User: The target is a FeoB small GTPase domain-containing protein from Bacillales.

Target sequence: MTQSYCILGNPNVGKTSLFNALTGSYEYIGNWSGVTVEKKVGKLKDNVGDLVDLPGIYDLSPISKDETVVTDYLMSTSFTGMINIIDACQLKRNLNLTIQLMELNKPTIIGLNM

Starting minibinder: MTKEEKRKIAEKVVEIAKSYGYDPKEDGDGYESYEEYEEDVFERLENISEENLENLEELLELIKENKDNKKHYVLRSR

Modelled complex:
Amino acid sequence: MTQSYCILGNPNVGKTSLFNALTGSYEYIGNWSGVTVEKKVGKLKDNVGDLVDLPGIYDLSPISKDETVVTDYLMSTSFTGMINIIDACQLKRNLNLTIQLMELNKPTIIGLNM
Amino acid sequence: MTKEEKRKIAEKVVEIAKSYGYDPKEDGDGYESYEEYEEDVFERLENISEENLENLEELLELIKENKDNKKHYVLRSR
Repeated sequence: MTQSYCILGNPNVGKTSLFNALTGSYEYIGNWSGVTVEKKVGKLKDNVGDLVDLPGIYDLSPISKDETVVTDYLMSTSFTGMINIIDACQLKRNLNLTIQLMELNKPTIIGLNM
Repeated sequence: MTKEEKRKIAEKVVEIAKSYGYDPKEDGDGYESYEEYEEDVFERLENISEENLENLEELLELIKENKDNKKHYVLRSR
């Protein structure tokens, strides 16, 4: 059946470039329900499934609209796995989110930019 | 994983962050010292599964071994 992955990380970590490299076409572009936060869904290459582009965030604390979108999605949506993009040059800031994601105990792939 | 092993992971996090220019006095993130940051990381590791601790350890080693290489790497977690 259709697999679903989400991709997330800190703002400006190179998430957009990786999203474009992993997808062959957009399936959806719009806003998350009830908020003015852009939502993009693409089809993964080789008919693997969908890739949901989550907003860039530094923290899972739901203070901003972006953080709330991500936190609600991760808690309420069934997906195959998460792709967490990390910039090693900003490890201290990036790792804060990564440790939070590890606490969720959900399938995760880490993409490392150096 | 023992507390000693978790401490070594926290030390490695700080070492790598420092090597990329992290300075708690310049960063403005609320830490007064590298030791304060290390302690916070250590405390957070107590809530991480053994599998994720091993994945984090592997990630840190990959970063350390390839610091001068401009490459992209992928690590898998379960």

Model: Every structure and binding effect here is a computer prediction, not a measurement.

User: What does Y20I do to the binder?

Model: Y20, in the binder's first helix, rests against target A88. With isoleucine, predicted affinity decreases sharply, and no reliable binding pose emerges. A short, branched side chain may be a poor substitute for the flat ring.

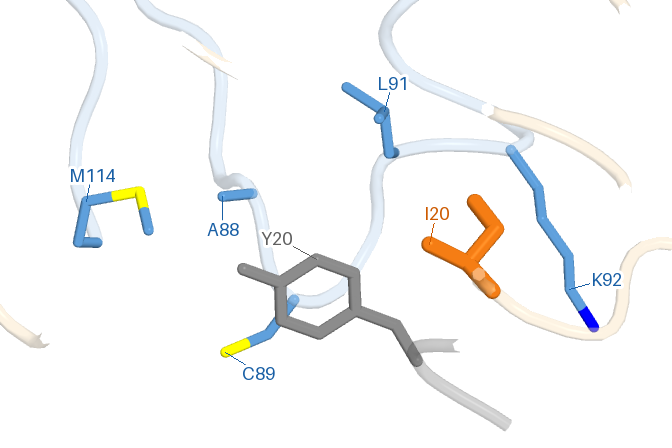
Y20I near target A88, L91 and K92, with the old side chain gray, the new one orange and target residues blue. Throughout, dashed lines are the polar contacts of just the one model drawn; only those that persist from model to model count as bonds in the text.

User: How about D27E, Y37Q and K70E together?

Model: Loop residue D27 has no consistent partner, Y37 in helix 2 touches target K92, and loop residue K70 grazes target M114. The mutant ranks far worse than the start and cannot be placed with confidence. Losing the ring beside K92 might matter, but the mutations cannot be separated.

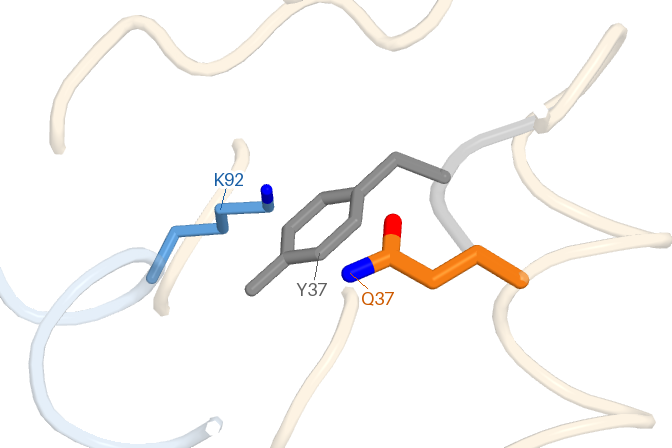
Y37Q beside target K92.

User: And I63M alone?

Model: I63, in helix 3, sits against target L91 and L112. Methionine is expected to hurt badly, leaving the binding mode uncertain. Both residues are hydrophobic, so isoleucine's compact, branched shape probably matters here.

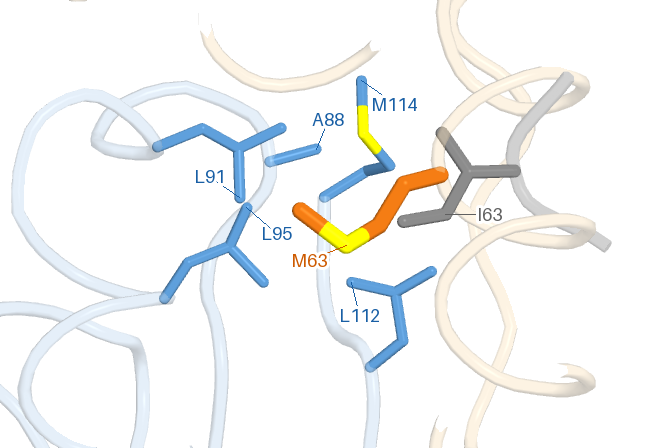
I63M near target L91, L95 and L112.

User: What happens with Y37R, L56A and S77D?

Model: Y37 touches target K92, and L56 in helix 3 touches target M102. Loop residue S77 lies against target T108, their backbones hydrogen-bonded. Predicted affinity decreases greatly, with no trustworthy pose. Arginine could repel K92 and alanine removes hydrophobic surface, though neither effect is isolated.

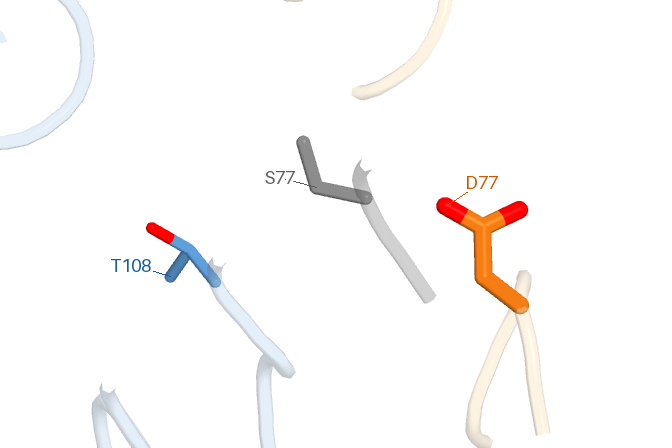
S77D beside target T108, with the mutant overlaid on the earlier design's pose.

User: What about Y22F, I48M and N52D?

Model: Loop residue Y22 contacts target K92, and loop residue I48 contacts target M102 and E103. N52, in helix 3, touches M102 and hydrogen-bonds to its backbone. This mutant ranks much worse, and its placement is unresolved. Aspartate lacks asparagine's side-chain hydrogen-bond donor, one possible cause among several.

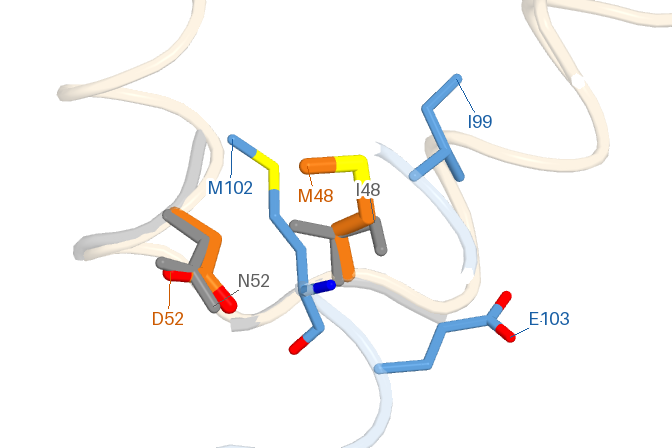
I48M and N52D near target I99, M102 and E103, overlaid on the earlier design's pose.

User: Suppose the mutations are A17K, Y22F and Y37R?

Model: A17, in helix 1, touches target K92, as do Y22 and Y37. The combination is expected to hurt severely and gives no dependable complex. Adding positive charges around a lysine is a plausible liability.

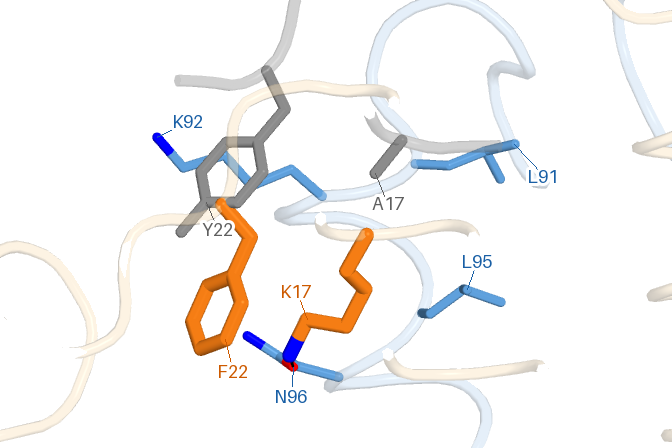
A17K and Y22F near target L91, K92 and L95.

User: How do Y22L, K71E and L75K fare?

Model: Y22 lies against target K92. Loop residue K71 and strand residue L75 form backbone hydrogen bonds with target M114 and I110, respectively. Predicted affinity decreases steeply, with no credible pose. Lysine may suit the hydrophobic surroundings of I110 poorly, although either other mutation could be responsible.

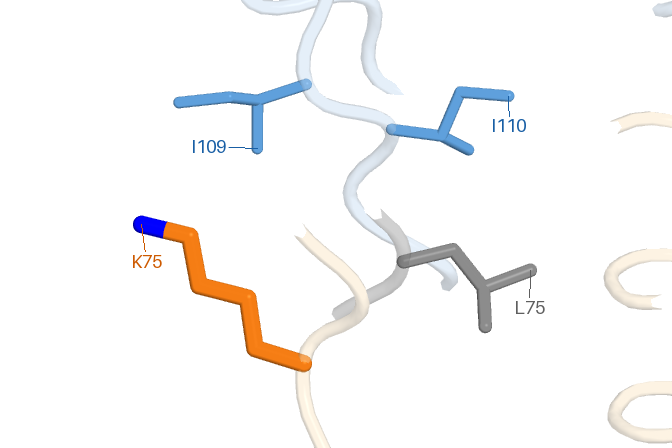
L75K beside target I109 and I110, overlaid on the earlier design's pose.

User: What does D27S do by itself?

Model: D27 makes no lasting contact with the target. The serine mutant ranks far worse than the start. S27 finds no regular partner either, so the contacts do not explain this result.

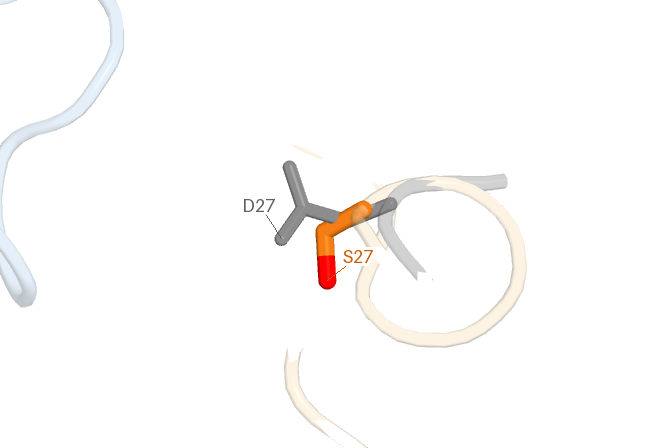
D27S, with the old binder overlaid on the new pose and no target residue close enough to draw.

User: And Y20H?

Model: This replaces the tyrosine next to target A88, and predicted affinity decreases. H20 touches target L91 and K92 and hydrogen-bonds to the L91 backbone. Binder V13, I16 and D27 gain contacts with target I99, L95 and K92, respectively. However, K92 loses its salt bridge to binder D29 and its contact with binder Y37, which may outweigh those gains. The starting design remains the incumbent, the best so far.

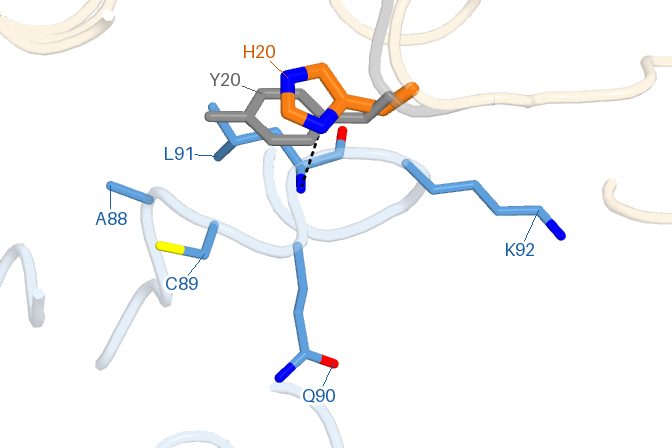
Y20H near target A88, L91 and K92, with the old binder overlaid on the new pose.

User: What about H72F?

Model: H72, in the binder's strand, touches target N113 and hydrogen-bonds to it. With phenylalanine, predicted affinity increases. F72 gives up the hydrogen bond but lies across target G111, L112 and N113, suggesting that broader nonpolar coverage of this strand is worth more. This mutant becomes the incumbent, carrying H72F forward.

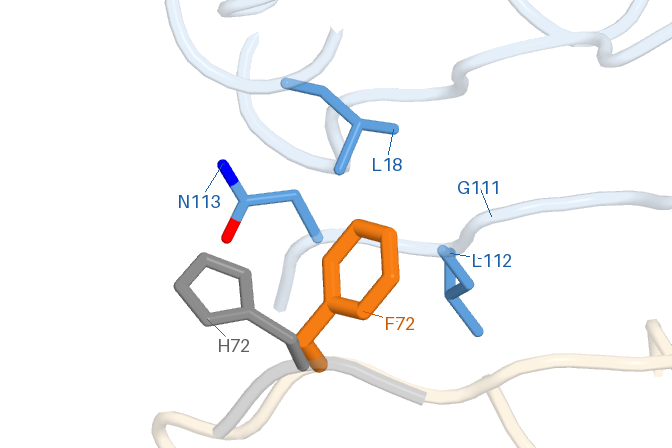
H72F near target G111, L112 and N113.

User: What happens on adding Y37F, L59F and F72W?

Model: In the incumbent, Y37 meets target K92, L59 in helix 3 meets target I110, and F72 covers target G111 through N113. The mutant ranks far worse, with no convincing bound arrangement. The larger side chains at 59 and 72 may crowd the interface, but no single cause is established.

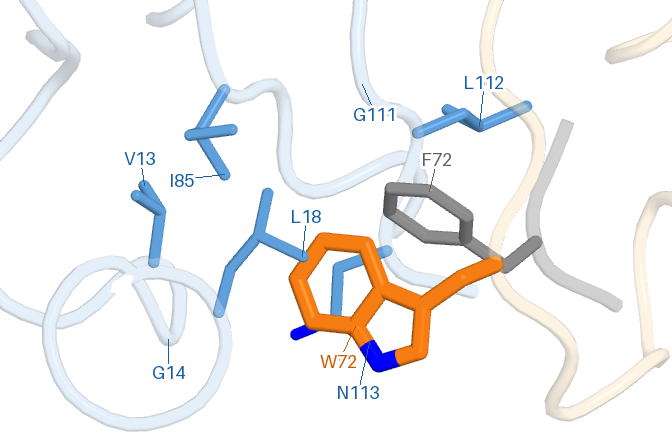
F72W near target L18, I85, G111 and N113.

User: How does A17Q alone compare?

Model: A17 contacts target K92. Glutamine here is expected to hurt greatly. Q17 hydrogen-bonds to the K92 backbone and touches target L95. Binder D27 takes over the K92 salt bridge from D29, L60 reaches L95, and S77 adds a hydrogen bond to the backbone of target T108. Meanwhile, binder Y20 loses target A88 and binder Y31 loses K92. The rearrangement may cost more than it returns, though the contacts do not explain so large a drop.

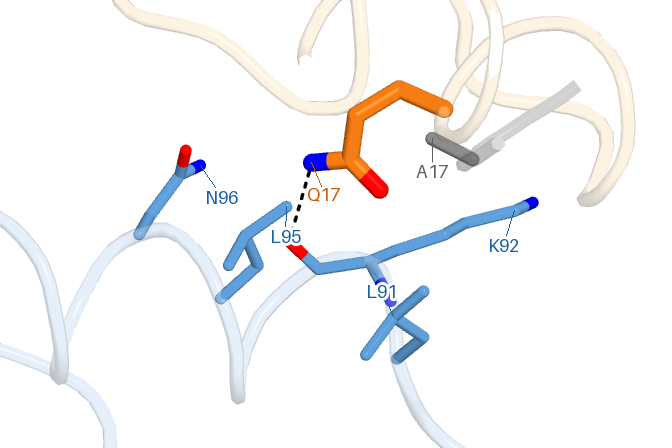
A17Q near target K92, L95 and N96.

User: And N52K, F72S and L75Y?

Model: N52 touches target M102 and bonds to its backbone, F72 spans target G111 through N113, and L75 pairs backbones with target I110. Predicted affinity decreases sharply against the incumbent. K52 bonds to the backbone of target K106 instead, S72 has just a hydrogen bond to N113, and Y75 keeps the pairing while leaning on I110. Binder R44 trades contact with target E103 for hydrogen bonds to target N96, and binder S49 loses its bonds to target N105. Removing the ring at 72 plausibly contributes.

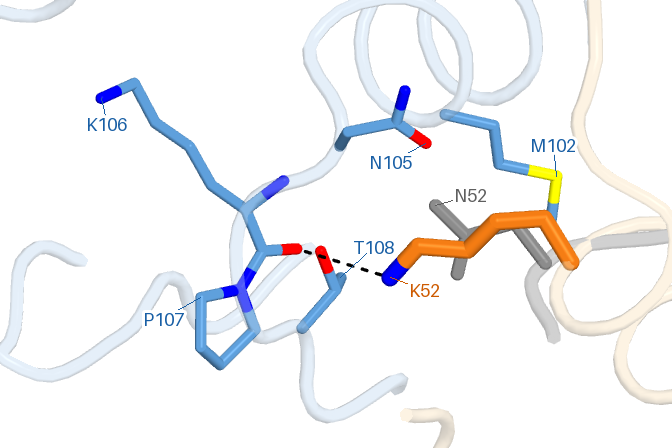
N52K near target M102, N105 and K106.

User: What do I48T, N52H and K71L do?

Model: I48 lies against target M102 and E103, N52 also engages M102, and K71 bonds backbone to backbone with target M114. The mutant ranks much worse, and no reliable complex is predicted. Altering both neighbors of M102 may disrupt that patch, though this remains a guess.

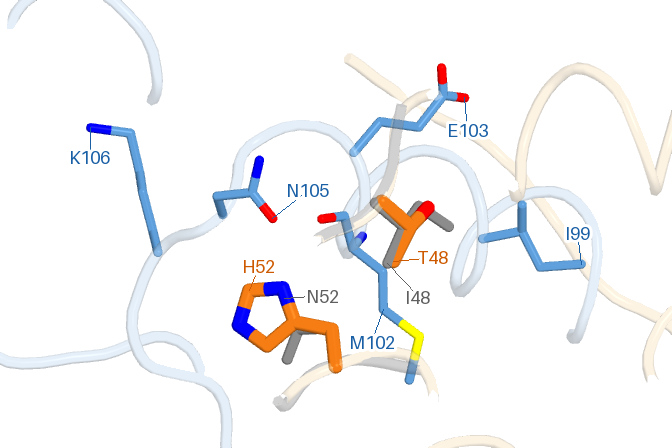
N52H and I48T near target M102, E103 and K106, overlaid on the earlier design's pose.

User: How about A17Q, S49N and N55L?

Model: A17 touches target K92, loop residue S49 hydrogen-bonds to target N105, and N55 in helix 3 only brushes target M102. This mutant ranks better and becomes the incumbent, keeping all three mutations.

L55 nestles against target M102, T108 and I110, while N49 touches N105 and retains a backbone hydrogen bond to it. Q17 again bonds to the K92 backbone and meets target L95. As before, binder D27 replaces D29 in the K92 salt bridge, and binder Y20 and Y31 lose A88 and K92. Binder V13 also gains target I99. Since A17Q alone ranks far worse, the improvement appears to depend on S49N, N55L or both. Leucine covering a largely hydrophobic patch is a plausible reason, but it is not isolated.

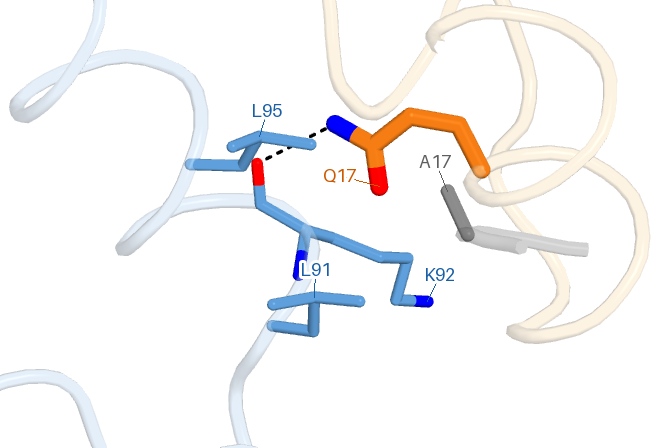
A17Q beside target L91, K92 and L95.

User: What happens with Q17L, P24V and I63Y?

Model: Q17 engages target K92 and L95, loop residue P24 has no regular partner, and I63 contacts target L91 and L112. These mutations are expected to hurt. L17 touches L91 and K92 without the hydrogen bond, V24 still lacks a partner, and Y63 adds target I86, A88 and M114. Binder D29 regains its K92 salt bridge and R44 bonds to target N96, while V13 loses target I99. More contacts need not mean a better fit: tyrosine's bulk or the lost Q17 bond may offset them.

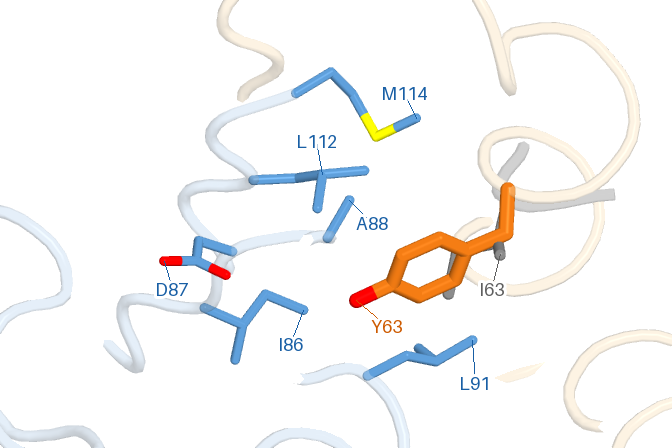
I63Y among target I86, A88, L91, L112 and M114.

User: And L62V?

Model: L62, in helix 3, rests on target L112. Predicted affinity is essentially unchanged. Valine keeps that contact, so a smaller hydrophobic residue seems sufficient. The incumbent stays, with L62.

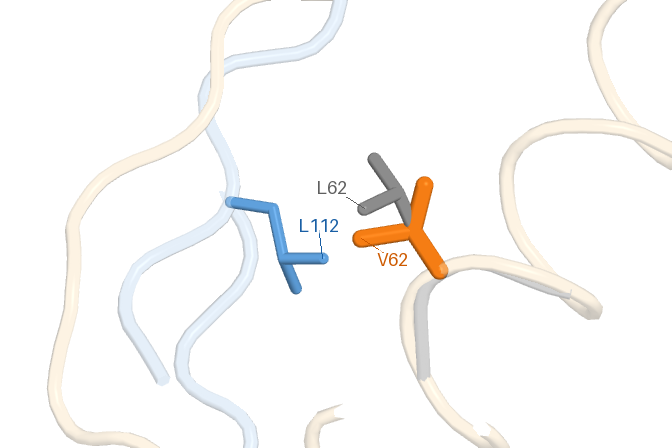
L62V beside target L112.

User: Which design is best overall?

Model: The one carrying A17Q, S49N, N55L and H72F. It ranks far better than the start, and its interface is predicted with confidence.

Final sequence: MTKEEKRKIAEKVVEIQKSYGYDPKEDGDGYESYEEYEEDVFERLENINEENLELLEELLELIKENKDNKKFYVLRSR

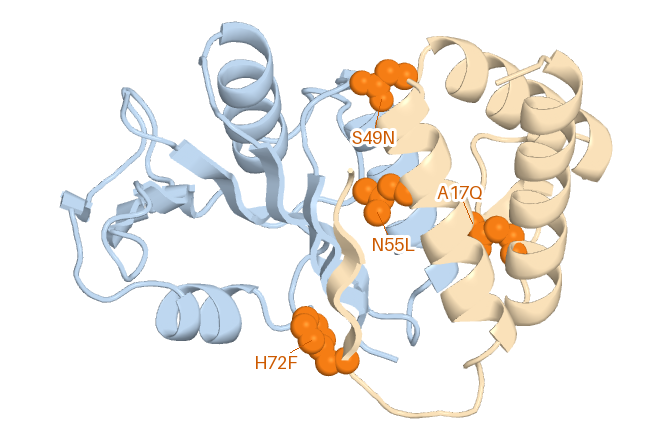
The whole final complex, with the target pale blue, the binder pale orange and side chains that differ from the start as orange spheres.

User: What does this target want from a binder?

Model: The predictions favor backbone pairing flanked by hydrophobic side chains. Binder K71, Y73, L75 and S77 pair with target M114, L112, I110 and T108, and phenylalanine is preferred over histidine at binder position 72. In helix 3, L55, L56, L59, L60, L62 and I63 cover the target's nonpolar face, including L91, L95, I99, M102, I110 and L112. Aliphatic residues suit this helix, with isoleucine favored at 63 and valine tolerated at 62.

Around that core, target K92 takes a ring from binder Y22, a salt bridge from D27 and a hydrogen bond to its backbone from Q17, while binder Y20 lies against target L91. Binder I48 and the amide of N52 engage target M102, R44 supplies a positive charge for target E103, and N47 and N49 make backbone hydrogen bonds to target N105.

The predictions argue against Y20I, Y20H, D27S, I63M, and A17Q without its accompanying mutations. Less certainly, because the evidence comes from combinations, they disfavor positive charges near target K92, aromatic bulk at binder positions 59 and 63, and replacing binder I48, N52 or F72.